A tryptophan on one of the target's helices is the landmark of this site, which also takes in a second tryptophan near the end of the chain. The target is a winged helix-turn-helix domain-containing protein from Enterobacterales, and the binder is a 93-residue minibinder.

Target sequence: MNLDKRIKIRNLDVLTPAGEKFRLRWKEYQILSLLVARSPELVTRTEIIENIWKGTYCSDSTINQTIKSIRQKISDGEHTLIRTIPRLGYKVENQAVFHFIWLC

Starting binder: MEIEVISAGEREIRMRVRARGRTYDVKATLEEDKKGRYLISVSVKSGGRDRQSPVFYMEREQVHNFRKIAKMIVRGEVEDLEEEAEEEEEESQ

Backbone model:
Amino acid sequence: MNLDKRIKIRNLDVLTPAGEKFRLRWKEYQILSLLVARSPELVTRTEIIENIWKGTYCSDSTINQTIKSIRQKISDGEHTLIRTIPRLGYKVENQAVFHFIWLC
Amino acid sequence: MEIEVISAGEREIRMRVRARGRTYDVKATLEEDKKGRYLISVSVKSGGRDRQSPVFYMEREQVHNFRKIAKMIVRGEVEDLEEEAEEEEEESQ
């Protein structure tokens, strides 16, 4: 993976290789971070809800829209960076696409 | 929001966070997984509830900033929990 082609996550800000900039909501950041941390393993919808919503209710529609929002911000219109595993959940197959940095 | 560091070690920091009249006892831990990746795990306790956040990925070159990064993550976690608490209060009548 060429370092110049990575998607950079700086705090909550996303910088795509094409130069687009977007800001993640906190739950969007948590989901992306979880998927990357578990890569390349599947993370079930139930695991995402329990880890991110922490016991409060989250509908399947809410998680679907949240994943859709993340995909838009990382330019994943082809659903290849975050893959849907039908009826089960999501995964990131290649964590090396992402570069997480905290600016202190 | 006020964060008080209760104890701090090389791979663990315990904090007491006060926000909008609520008090949270927070522990952030620096972990290394089987693949050598560095992760931060966070647990938050408030009012008898114990919540475990997802792990947060951290690059190897940032390990020396663990305490600063942990505080940033904890602020985000507590702000998220405060937002949920406000929504729950509005729904209960």

At the outset, the binder's F56, on its fifth strand, and I73, E77 and D80, on its helix, gather around target W26, while its I69, M72 and I73 meet target W102. Every structure here is predicted, and the effect of each change is inferred from the modelled interface, not measured. Each design is made from the best one so far, the baseline.

Changing F to E at position 56 and E to H at position 59 brings a predicted loss. The binder's phenylalanine lies against target W26, Y29 and Q30, whereas glutamate offers only a hydrogen bond to Y29. Histidine also gives up the contact with target H99. Losing an aromatic ring among aromatic neighbours is a plausible cost, though either edit could contribute.

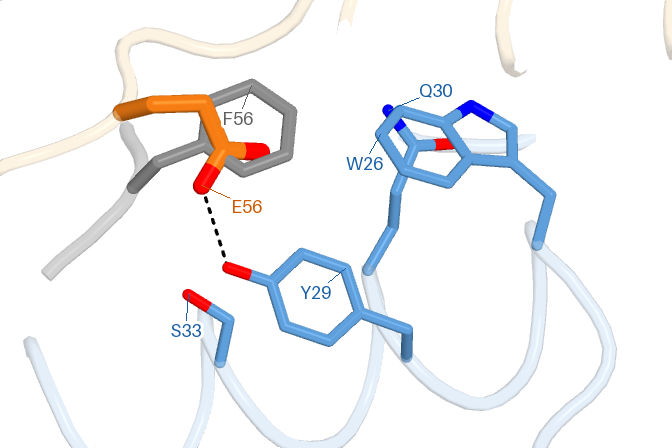
F to E at position 56 beside target W26, Y29, Q30 and S33, with the old side chain gray, the new one orange and the target's residues blue. These views use one predicted model apiece and draw its polar contacts as dashes; only those that persist from model to model count as bonds in the text.

With F to Q at position 56 and E to P at position 59, computed binding goes down sharply. The binder cannot be placed reliably, so there are no new contacts to read. Glutamine is neutral, which hints that the trouble at 56 goes beyond charge, but proline may also distort the loop.

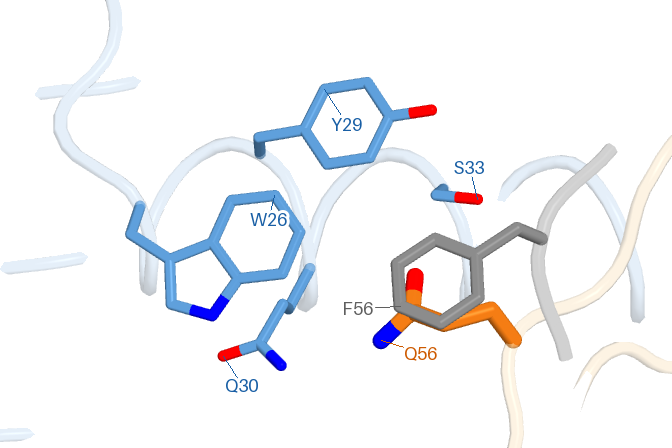
F to Q at position 56, with target W26, Y29, Q30 and S33.

The design with K to Y at position 35 and S to I at position 53 is predicted to bind better and becomes the baseline. Lysine's hydrogen bond to the backbone of target S39 gives way to one from tyrosine to target E41. Binder residue 53 only grazes the target before and after, so tyrosine seems the likelier contributor, although it is not tested alone.

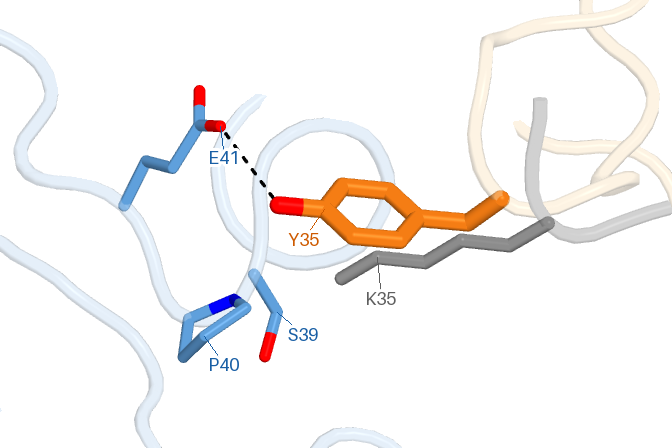
K to Y at position 35, with target S39, P40 and E41.

Pairing I to V at position 73 with E to Y at position 77 gives a large predicted loss. Isoleucine spans target W26 and W102, but the shorter valine reaches only W102. Tyrosine leaves target W26 and rests against Q30 without glutamate's hydrogen bond. Both edits thus withdraw from W26, which may explain the drop.

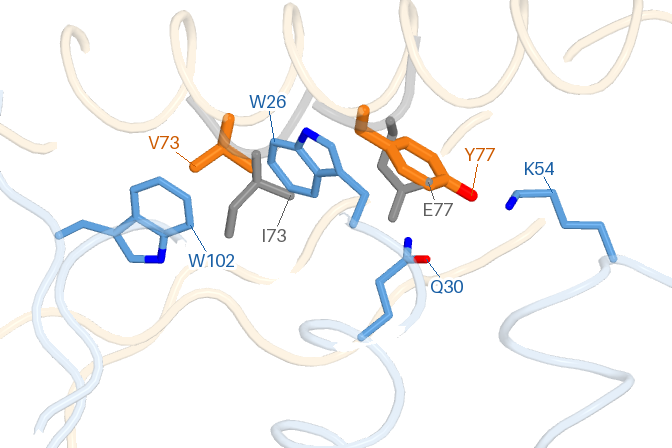
E to Y at position 77 and I to V at position 73, with target W26, Q30, K54 and W102.

After D to V at position 50 and V to I at position 55, computed binding falls steeply. Binder residue 50 has no lasting target contact in either form, and I55 gains a backbone hydrogen bond to target S33. Binder E59 loses its hold on target F100, but the contacts do not really account for so large a fall.

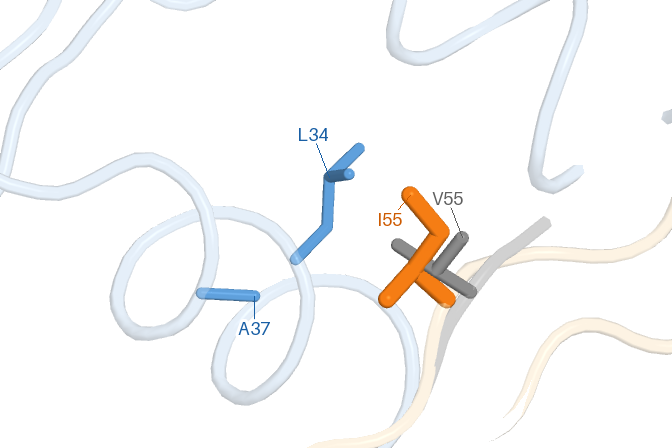
V to I at position 55, with target L34 and A37.

Combining L to A at position 39, E to F at position 59 and E to D at position 77 yields a design predicted to bind far worse. In the baseline, the leucine touches target A37, and the glutamates hydrogen-bond to the target's F100 backbone and Q30, respectively. The new complex is too uncertain to show which disruption matters.

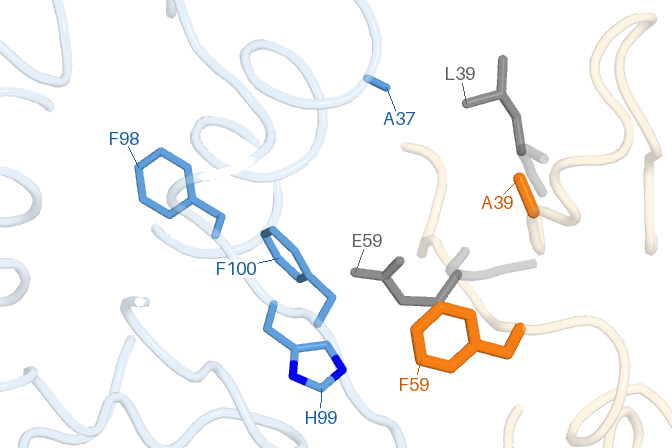
E to F at position 59 and L to A at position 39, with target A37, F98, H99 and F100.

Y to P at position 57 with E to M at position 77 lowers computed binding. Proline stays against target S33 and F100 but, lacking an amide hydrogen, cannot donate a backbone hydrogen bond, and the one to S33 disappears. Methionine only brushes target W26 and Q30, losing glutamate's bond to the latter.

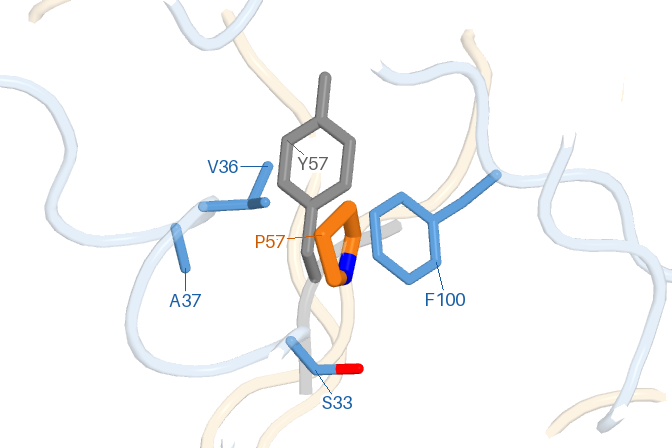
Y to P at position 57, with target S33, V36, A37 and F100.

For L to Y at position 39 and E to K at position 77, the predicted loss is large. Tyrosine fails to keep leucine's contact with target A37. Lysine abandons target W26 and Q30 and puts a positive charge near target K27, so repulsion probably adds to the damage.

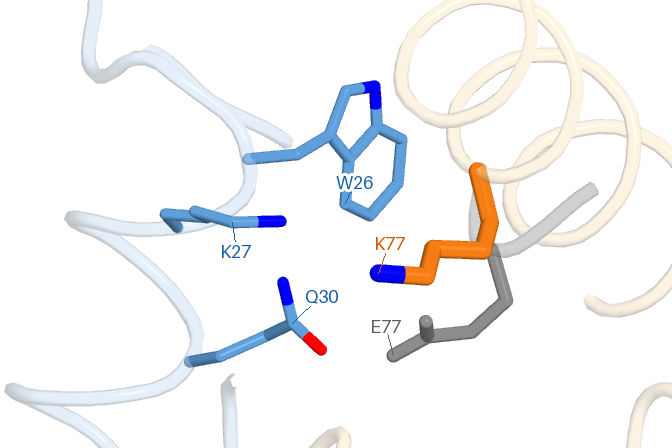
E to K at position 77, with target W26, K27 and Q30.

With P to L at position 54 and D to N at position 80, computed binding goes up, and both edits join the baseline. Leucine keeps proline's contact with target N51 and trades target I52 for K54. Asparagine stays against target W26 and replaces the salt bridge to target K27 with a hydrogen bond. A charge at 80 appears dispensable, though these exchanges do not clearly explain the gain.

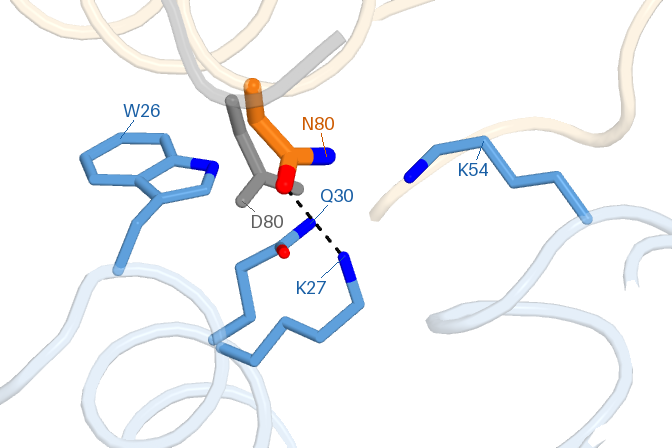
D to N at position 80, with target W26, K27, Q30 and K54.

The design carrying Y to P at position 57 and I to V at position 73 is predicted to bind worse. Proline preserves tyrosine's nonpolar contacts but loses its hydrogen bonds to target S33 and Q95. Valine again falls short of target W26, suggesting that isoleucine's extra carbon is useful between the tryptophans.

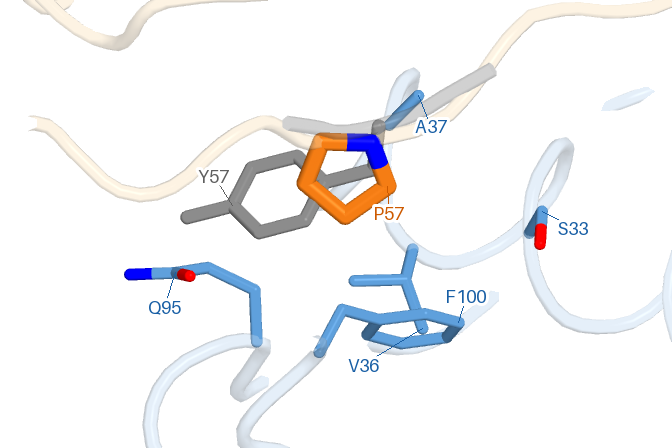
Y to P at position 57, with target S33, V36, A37, Q95 and F100.

Changing E to L at position 61 and E to D at position 77 sends computed binding far down. Leucine cannot keep the hydrogen bond to target H99. Aspartate retains the hydrogen bond to target W26 and the salt bridge to target K54 that glutamate makes in this baseline, but misses target Q30, and the binder shifts. Reach may matter at 77 as well as charge.

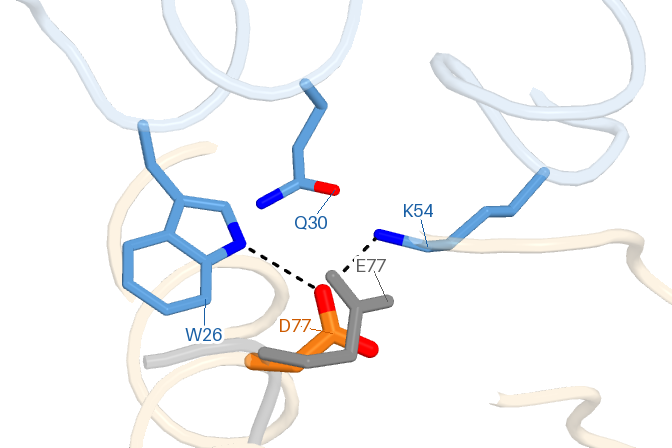
E to D at position 77, with target W26, Q30 and K54.

Together, G to E at position 76 and E to W at position 77 produce a predicted loss. Where glycine offered almost nothing, E76 meets target L12, W26 and W102 and forms a salt bridge with target R23. Tryptophan still touches target W26 but loses all of glutamate's polar bonds. Those losses, along with others at target S39 to E41, apparently outweigh the added contact.

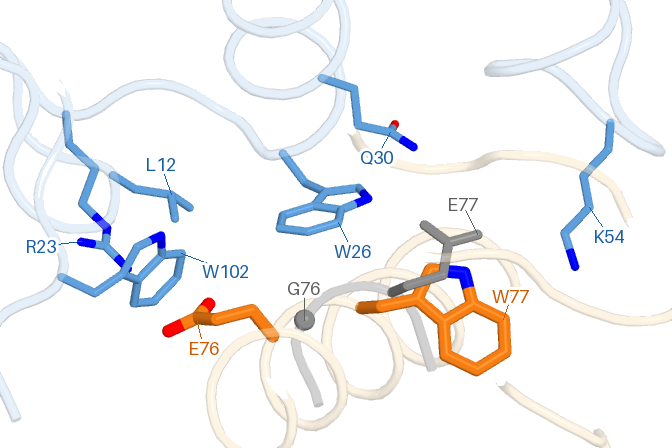
G to E at position 76 and E to W at position 77, with target L12, R23, W26, Q30, K54 and W102.

A design with K to R at position 68, I to L at position 69 and E to Y at position 77 is predicted to bind much worse. Arginine keeps the contact with target C104, and leucine extends from target W102 to L103 and C104. Tyrosine forfeits the polar bonds to target W26, Q30 and K54, and the binder settles differently. Suspicion again falls on 77, as the other edits are conservative.

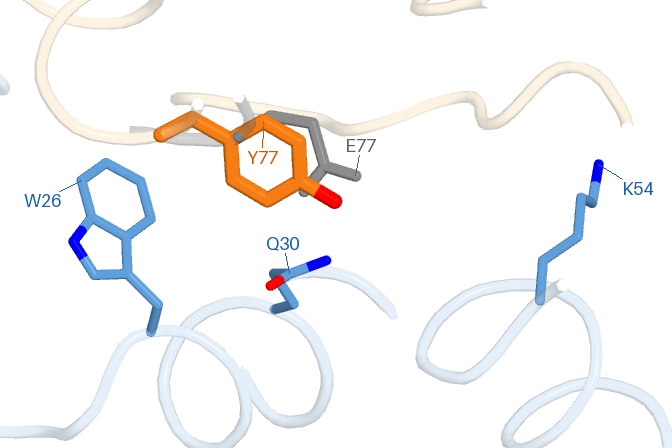
E to Y at position 77, with target W26, Q30 and K54.

Combining V to I at position 55, Y to P at position 57 and G to E at position 76 brings a predicted gain and a new baseline. Isoleucine, like valine, only skims the target. Proline sheds tyrosine's hydrogen bonds while staying against target S33, V36 and F100, and E76 leans on target W26, this time with binder E77 intact. Fuller cover of W26 may help, but each edit has also appeared in a losing design, so context seems to matter.

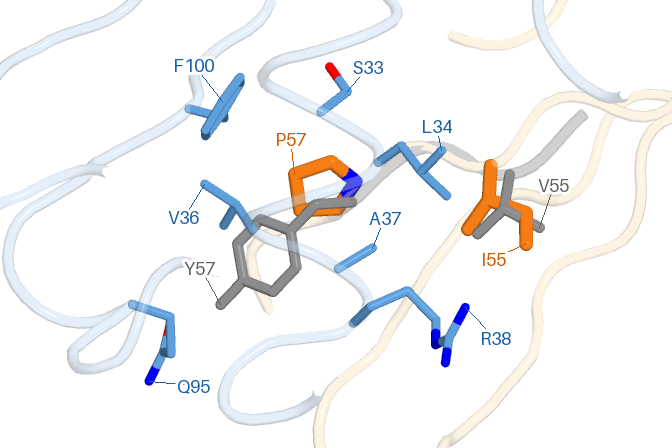
Y to P at position 57 and V to I at position 55, with target S33, L34, V36, A37 and F100.

After E to P at position 59, E to P at position 76 and N to D at position 80, computed binding goes down. P59 loses target H99, P76 still touches target W26, and D80 gains salt bridges to target K27 and K54. The prolines may strain the backbone enough to outweigh those bridges, particularly within the helix at 76.

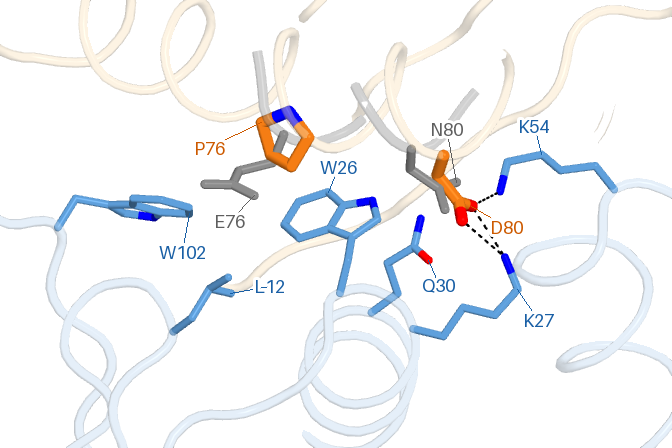
N to D at position 80 and E to P at position 76, with target W26, K27, K54 and W102.

E to D at position 59 with E to M at position 76 leaves computed binding about level, and the baseline stands. Aspartate hydrogen-bonds to target H99, which glutamate simply touched, while methionine keeps target W26 and adds W102. Unless the edits offset each other, position 76 does not seem to need a charge.

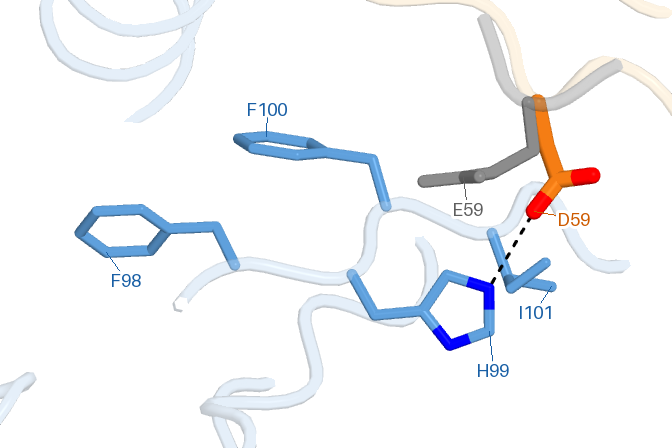
E to D at position 59, with target F98, H99, F100 and I101.

The best design overall is therefore the one carrying Y35, I53, L54, I55, P57, E76 and N80. It is predicted to bind far better than the start, with a confidently modelled interface.

Final binder: MEIEVISAGEREIRMRVRARGRTYDVKATLEEDKYGRYLISVSVKSGGRDRQILIFPMEREQVHNFRKIAKMIVREEVENLEEEAEEEEEESQ

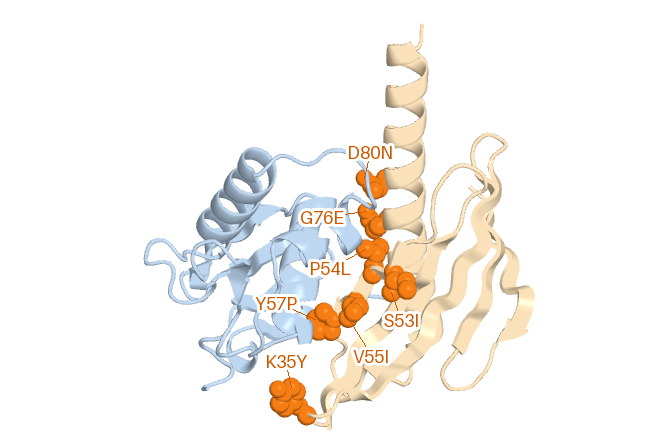
The whole final complex, with the target pale blue, the binder pale orange and the side chains that differ from the start as orange spheres.

The predictions favor a binder that encloses target W26 with both nonpolar and polar groups, although no edit was tested alone. On the binder, that means an aromatic ring at 56, an isoleucine at 73 long enough to touch both target tryptophans, and a glutamate at 77 that hydrogen-bonds to target W26 and Q30. Every design replacing that glutamate has lower computed binding. Nearby, glutamate or methionine suits position 76, and a neutral amide suffices at 80.

Further out, the favored binder has tyrosine at 35 by the target's P40 loop, leucine at 54 against target Q30, glutamate or aspartate at 59 beside target H99, and nonpolar side chains at 69 and 72 against target W102. Proline at 57 is favored only in company with I55 and E76. The predictions argue against polar replacements at 56, a shorter side chain at 73, proline at 59 or 76, and a shorter, nonpolar, aromatic or positive residue at 77.